Engineer: A tryptophan on a target helix stands out at this site on a HIRAN domain-containing protein from Gammaproteobacteria. The target sequence is MLLQESPLAGYQYHRAPGIWQFLQIGETLRLRREPANRYDRNAISVWFKNEHLGYVPRSENRTLAQMMDRGELLEGRIVRLLEDDNPWRRIRFSVFLST

The starting nanobody, numbered sequentially along its chain, is EVQLLESGGGLVQAGDSLRLSCAASGRTVSDLDMGWFRQAPGKEREFVAAIFWVGDGTYYADSVKGRFTISRDNAKNTVYLQMNSLKPEDTAIYYCAAVENMAFTDGPGEEYYDYWGQGTQVTVSS

Folding the sequences together gives this model.
């Protein structure tokens, strides 16, 4: 079940620039809850295989964090890739309930 | 704990250039994500330009892209906005803003910046 579609937060701070050539639309993304994150207690990191790409934006992560905290299984998928000067436009991904 | 002081505003004619300065204290500008915003009379404050502490990454609003350049001088703990080919529509109070980390945001919205300067007036006459 599709839950939301979001821009990737933090693109420029993590591994996505270094692995851009390996990213493709439709690739599965893993979501990891980070309840101890000092900047955002609702933080959800976004991963392609073992590469940390960034985060679900903190402005849209509260409901997803609550779902994950009660044991719901969520996954992501790349839905848009753009070579854009705006780092927030470079990657968009969807979040699904996989259970 | 971070204080920002803008300077360099003034009255200029259309087509002129002007450089704004934002002197920071309390923290080094190399540790902050910084930006410029502007507010014209009767309008909402709008994003102008950002410079990220990671590398020399910059981002510009479409209305100023190609005319304005944001830059950083770490030795002077100062961020600049070079404004070329100024238009009357650029008339506004220009604000410098800073935040420790934009890695969790969906954009450079003003709500994400924690520290603000007092603003400097730029007036462009026709």
């Amino acid at each position: 079940m599709l839950l939301q579609e979001s821009p990737l937060a933090g693109y420029q701070y993590h591994r996505a620039p270094g692995i851009w050539q390996f990213l493709q639309i439709g690739e599965t993304l893993r979501l990891r809850r980070e309840p101890a994150n000092r900047y955002d207690r609702n933080a959800i990191s976004v991963w392609f295989k073992n590469e940390h790409l960034g985060y679900v934006p903190r402005s849209e992560n509260r409901t997803l964090a609550q779902m994950m905290d009660r044991g719901e299984l969520l996954e992501g998928r790349i839905v848009r890739l753009l070579e854009d000067d705006n780092p927030w436009r470079r990657i968009r991904f969807s979040v699904f309930l996989s259970t | 704990e971070v204080q920002l002081l803008e300077s360099g505003g003034g009255l200029v004619q259309a087509g002129d250039s002007l450089r704004l300065s934002c002197a920071a204290s309390g923290r080094t500008v190399s540790d902050l994500d910084m930006g410029w915003f502007r507010q014209a009379p009767g309008k909402e404050r709008e994003f102008v330009a950002a410079i990220f502490w990671v590398g020399d990454g910059t981002y510009y609003a479409d209305s100023v892209k190609g005319r304005f350049t944001i830059s950083r001088d770490n030795a002077k703990n100062t961020v600049y906005l070079q404004m070329n080919s100024l238009k009357p529509e650029d008339t506004a109070i220009y604000y410098c803003a800073a935040v420790e980390n934009m890695a969790f945001t969906d954009g450079p919205g003003e709500e994400y910046y924690d520290y603000w300067g007092q603003g400097t007036q730029v007036t462009v006459s026709s």

Analyst: That tryptophan is Trp88, met by the binder's Phe52, Met102 and Pro108. CDR3 also reaches the target's Tyr13, Asn37, Tyr39, Tyr55 and Arg58. All structures and outcomes here are model predictions, plausible but unmeasured.

Engineer: What does F104Y/T105V do in CDR3?

Analyst: It is predicted to boost binding and becomes the parent, the design to beat. Tyr104 still lies against the target's Asn37, Tyr39 and Tyr55, losing its packing on Arg58 but adding a hydrogen bond to Asn37. Val105 retains the backbone bond to Trp88. The new hydroxyl plausibly helps, though neither swap is isolated.

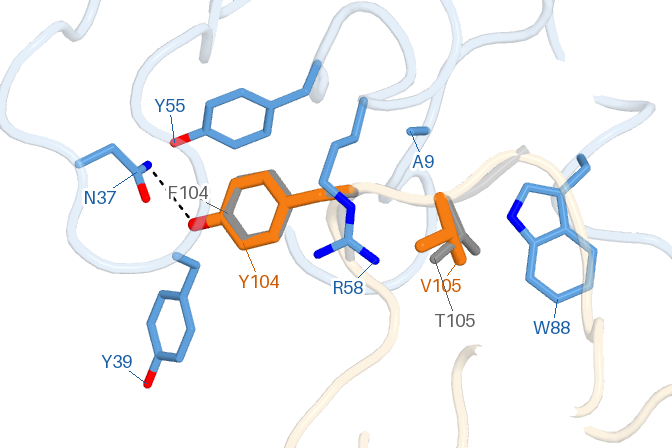
F104Y/T105V near the target's Asn37, Tyr39, Tyr55 and Trp88, with old side chains gray, new ones orange and target residues blue. Throughout, dashed lines are the polar contacts of just the one model drawn; a bond that most other predictions lack is treated as absent in the text.

Engineer: And E100F/G107T, also in CDR3?

Analyst: That ranks far lower, with no reliable pose. Glu100 only grazes the target's Arg38 and Tyr39, and Gly107 its Trp88, so contacts explain little. Losing glycine's flexibility may matter.

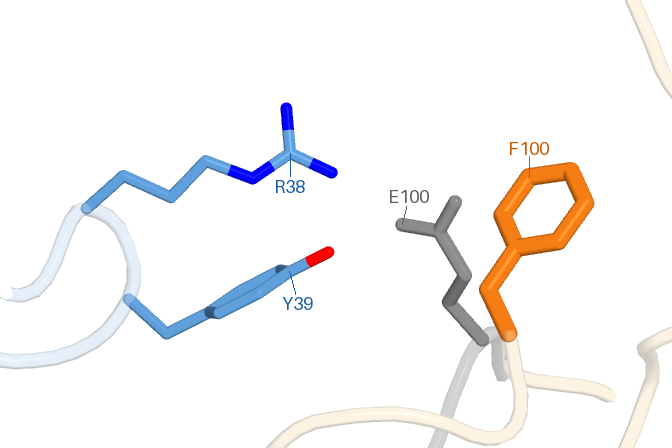
E100F, laid onto the parent's pose, near the target's Arg38 and Tyr39.

Engineer: What about N101D/Y104F in that loop?

Analyst: It is a much poorer predicted binder, and its placement is uncertain. It puts a charge where Asn101 meets the target's Tyr13 and removes Tyr104's hydroxyl. The starting design docks with Phe104, so I suspect the aspartate contributes.

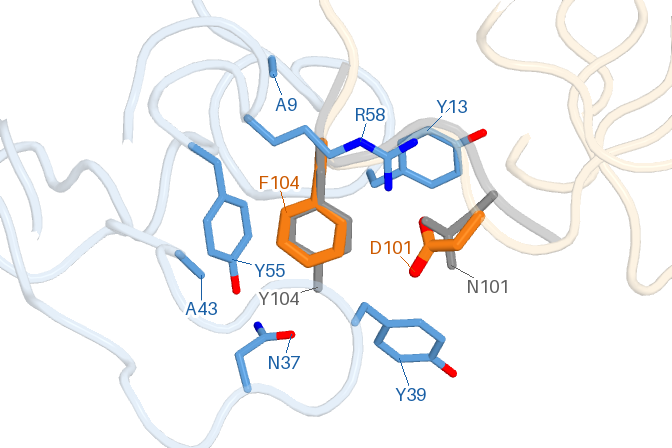
N101D/Y104F with the target's Tyr13, Asn37, Tyr39 and Tyr55.

Engineer: How does Y104D/V105P fare?

Analyst: It is predicted to destabilize the complex severely, leaving no trustworthy pose. Aspartate cannot replace a ring against the target's Tyr39 and Tyr55, and proline lacks an amide hydrogen and restricts a backbone that bonds to Trp88. Either could be responsible.

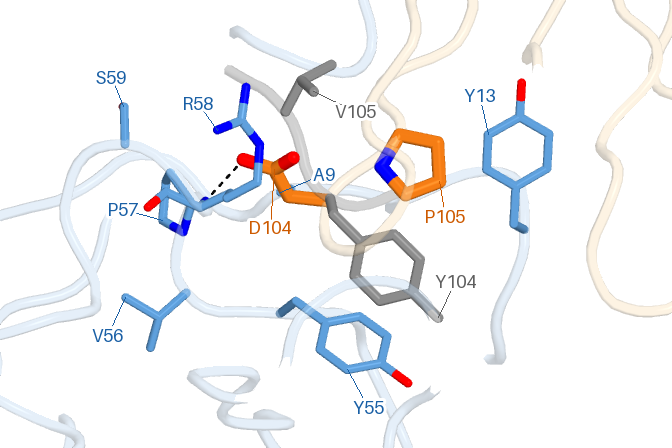
Y104D/V105P with the target's Tyr55, Pro57 and Arg58.

Engineer: Y59W/P108D, spanning CDR2 and CDR3?

Analyst: The pair is predicted to be strongly deleterious, without a dependable pose. The parent's Tyr59 covers the target's Asn86, Pro87 and Trp88, and Pro108 also rests on Trp88. Extra bulk or a carboxylate may fit poorly there.

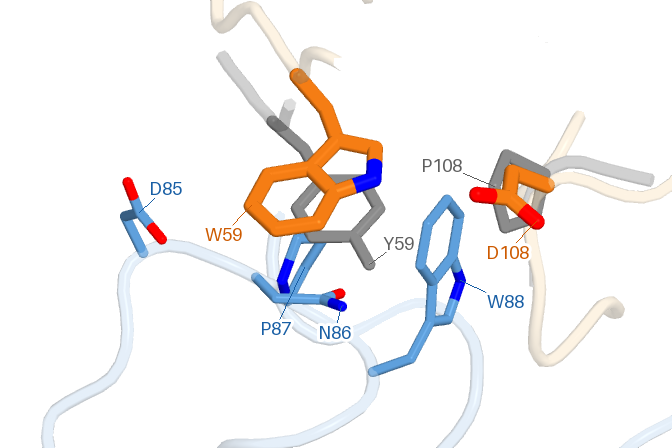
Y59W/P108D near the target's Asn86, Pro87 and Trp88.

Engineer: What happens with F52N/Y104F, across the same loops?

Analyst: It ranks far lower and has no convincing docking. Phe52 sits against the target's Gln12, Pro87 and Trp88, and small, polar asparagine probably cannot cover them. Tyr104's hydroxyl goes too, so blame is uncertain.

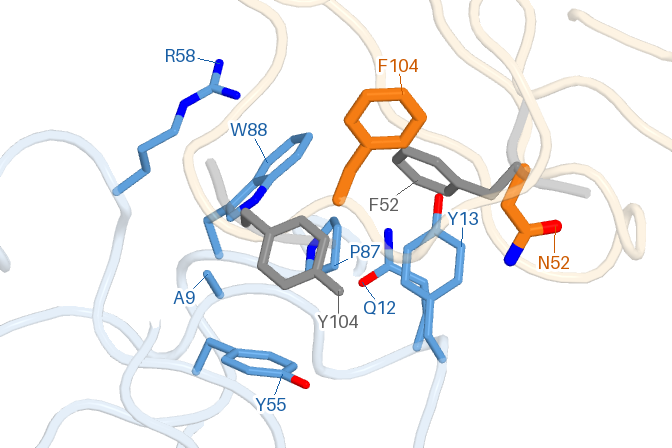
F52N/Y104F, laid onto the parent's pose, near the target's Gln12, Tyr55, Pro87 and Trp88.

Engineer: And G107Y/Y112E in CDR3?

Analyst: Predicted binding is greatly diminished, and no clear pose emerges. Gly107 only brushes the target's Trp88, and Tyr112 its Arg58. Such faint contacts don't explain it, though a ring replacing glycine could distort the loop.

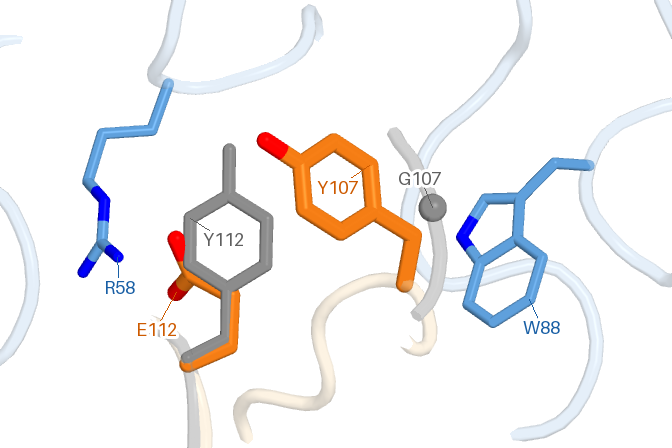
G107Y/Y112E, laid onto the parent's pose, near the target's Arg58 and Trp88.

Engineer: What does N101M/Y104N do there?

Analyst: It makes a far poorer predicted binder, with no settled placement. Methionine replaces Asn101 beside the target's Tyr13. Asparagine at 104 can form hydrogen bonds but lacks the ring that meets Tyr39 and Tyr55, a plausible cause.

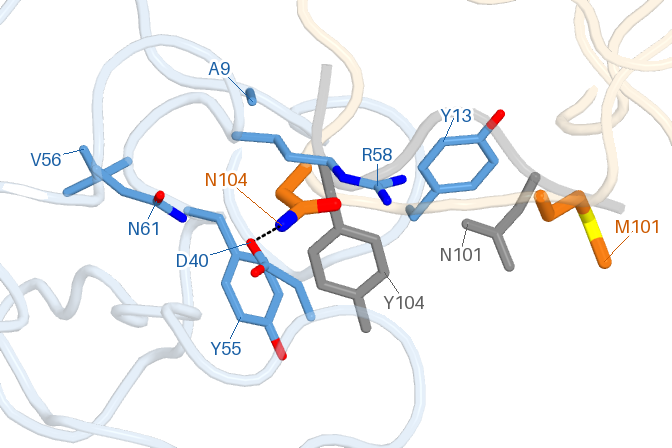
N101M/Y104N with the target's Tyr13, Tyr55 and Arg58.

Engineer: What about W53M/G55D in CDR2?

Analyst: This variant ranks higher and becomes the parent. Met53 lies against the target's Tyr13 as Trp53 does, so an indole seems unnecessary. Asp55 gains a faint touch on Gln12, while the binder's Asn101 stops packing against Tyr13. None of this clearly explains the gain.

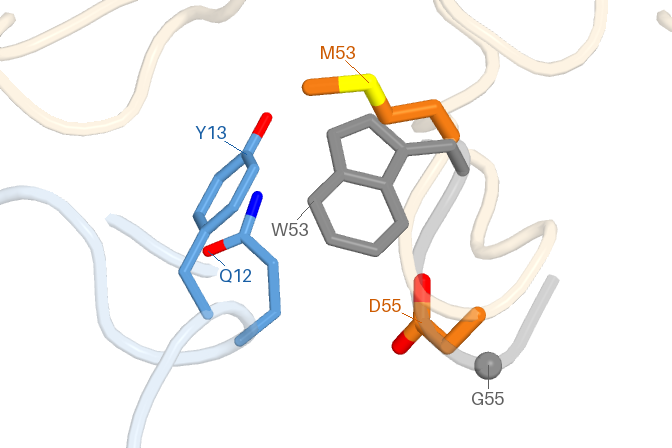
W53M/G55D beside the target's Gln12 and Tyr13.

Engineer: And Y59F/N101S, in CDR2 and CDR3?

Analyst: It is predicted to be beneficial, and both swaps carry forward. Phe59 gives up the hydrogen bond to the target's Asn86 but nestles against Asn86, Pro87 and Trp88, suggesting the ring matters more than the hydroxyl. Ser101 has no lasting contact, where Asn101 only skims Tyr13 and Tyr39.

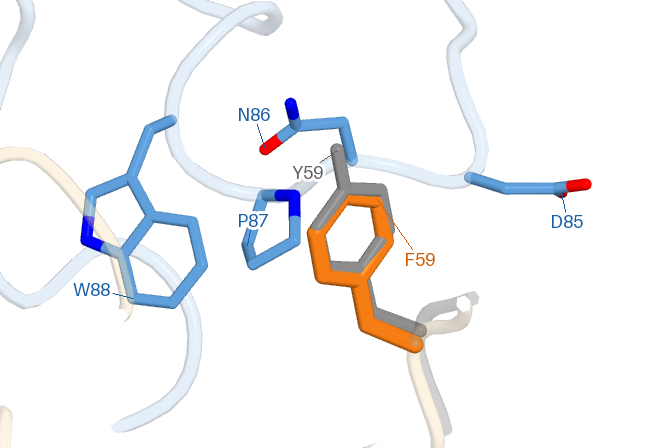
Y59F beside the target's Asn86, Pro87 and Trp88.

Engineer: How does G57S/V99I fare in those loops?

Analyst: It is a better predicted binder, so it becomes the parent. Neither old residue touches the target consistently, nor does Ser57, and Ile99 just reaches the target's Arg58. Contacts don't explain the gain, but steadier loops might.

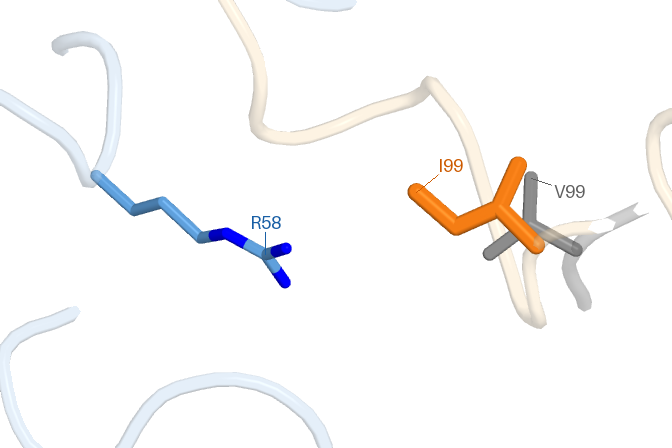
V99I near the target's Arg58.

Engineer: What about F52L/Y112E?

Analyst: That is predicted to diminish binding sharply. Leu52 only grazes the target's Gln12, Tyr13 and Trp88, whereas Phe52 presses on Trp88. Glu112 gains a salt bridge to Arg58 and the binder's Ser57 a hydrogen bond to Gln12, but Asp106 loses its bond to the target's Ser59. The new polar contacts apparently cannot offset the losses.

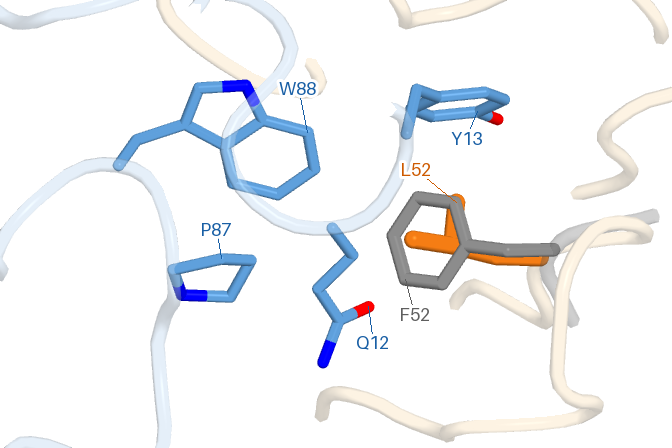
F52L with the target's Gln12, Tyr13 and Trp88.

Engineer: And D33Q/A103L, in CDR1 and CDR3?

Analyst: It ranks much lower, with no credible pose. Asp33 hydrogen-bonds to the target's Tyr13, while Ala103 tucks against that ring and pairs backbones with Gly10. Longer side chains may disrupt this close fit.

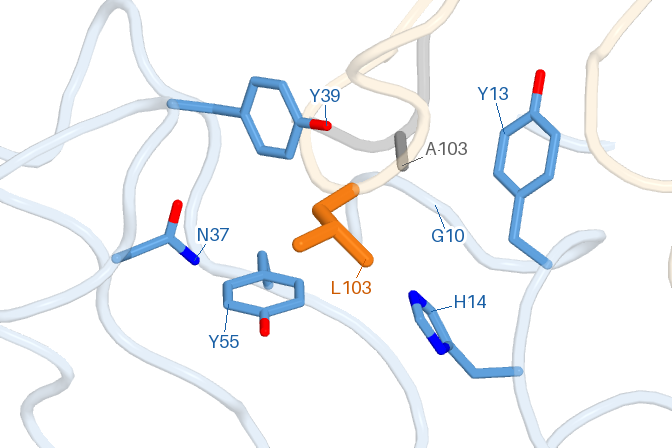
A103L near the target's Gly10 and Tyr13.

Engineer: What does G107L/P108M do in CDR3?

Analyst: It is predicted to destabilize the complex greatly. The pose shifts: Leu107 has no stable contact, and Met108 meets the target's Arg89 instead of Trp88. The binder's Phe52, Phe59 and Met102 all leave Trp88 too, despite new contacts with Ala9, Gly10 and Tyr13. The glycine-proline pair probably shapes the loop around Trp88.

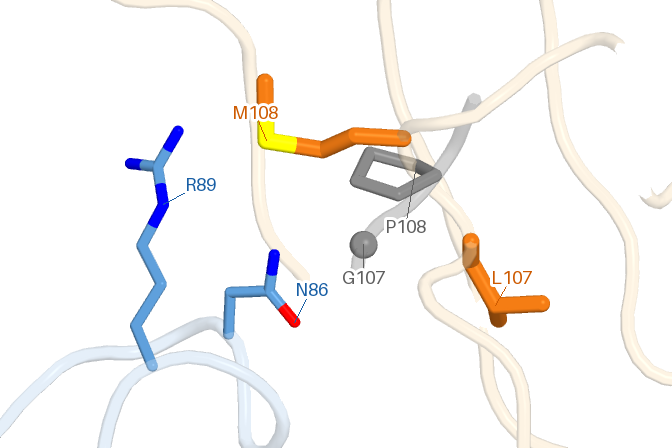
G107L/P108M near the target's Asn86 and Arg89, with the old binder laid onto the new pose.

Engineer: How about F52W/D106S, in CDR2 and CDR3?

Analyst: It is a poorer predicted binder. Trp52 spreads beyond the target's Trp88 to Gln12, Tyr13 and Pro87. Ser106 stays against the target's Pro57 and removes a like charge near Glu60, but loses the hydrogen bond to Ser59. That loss or crowding at 52 may outweigh the gains.

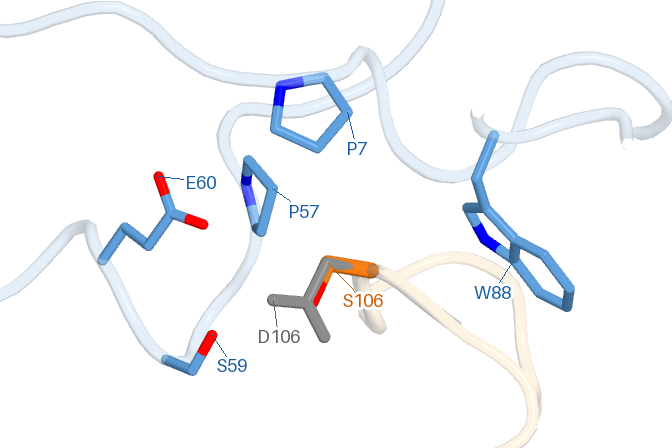
D106S near the target's Pro57, Ser59 and Glu60.

Engineer: And F59L/Y104W?

Analyst: It is predicted to be highly deleterious. Leu59 keeps the target's Asn86 and Trp88 but loses Asp85 and Pro87. Trp104 preserves tyrosine's packing and backbone bond to Arg58, yet drops the hydrogen bond to Asn37. Both losses could contribute.

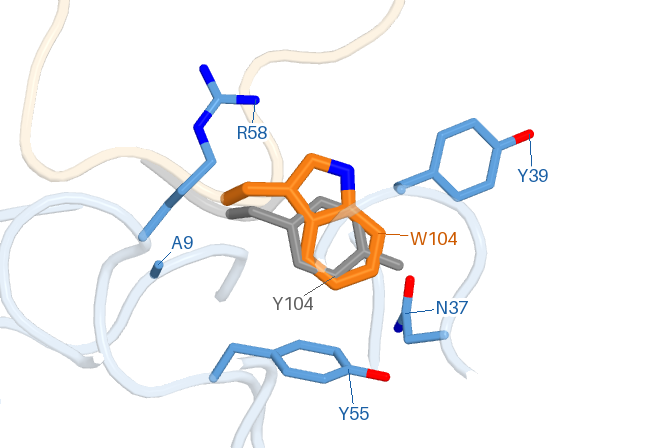
Y104W with the target's Asn37, Tyr39, Tyr55 and Arg58.

Engineer: Which design comes out best overall?

Analyst: The one carrying W53M/G55D/G57S/Y59F/V99I/N101S/F104Y/T105V ranks far higher than the start, with a confidently predicted interface. Its sequence is EVQLLESGGGLVQAGDSLRLSCAASGRTVSDLDMGWFRQAPGKEREFVAAIFMVDDSTFYADSVKGRFTISRDNAKNTVYLQMNSLKPEDTAIYYCAAIESMAYVDGPGEEYYDYWGQGTQVTVSS

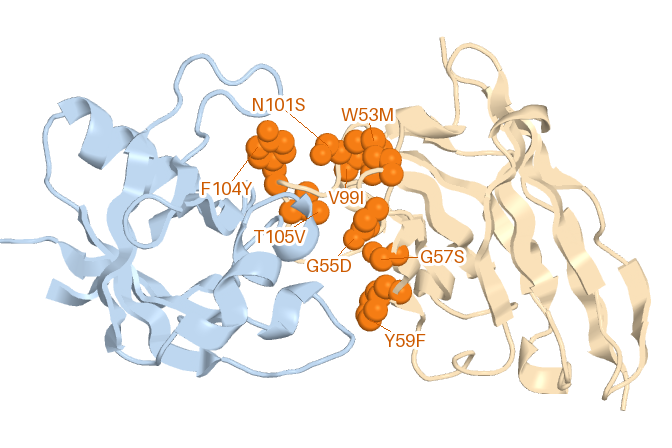
The final complex, with the target pale blue, the binder pale orange and side chains differing from the start as orange spheres.

Engineer: What does this target want from a binder?

Analyst: The predictions favor surrounding the target's Trp88 with nonpolar side chains: Phe52, Phe59, Met102 and Pro108. At binder position 104 they favor tyrosine, whose ring meets the target's Tyr39 and Tyr55 while its hydroxyl can reach Asn37. Binder residues 103 to 105 supply backbone bonds to the target's Gly10, Arg58 and Trp88. The favored designs also keep Asp33 and a small Ala103 against the target's Tyr13, and Asp106 bonded to its Ser59.

With every swap paired, individual effects remain inferences. Still, the predictions argue against enlarging the binder's Gly107, replacing Pro108, removing the ring at 52, 59 or 104, or expanding any of those rings to tryptophan.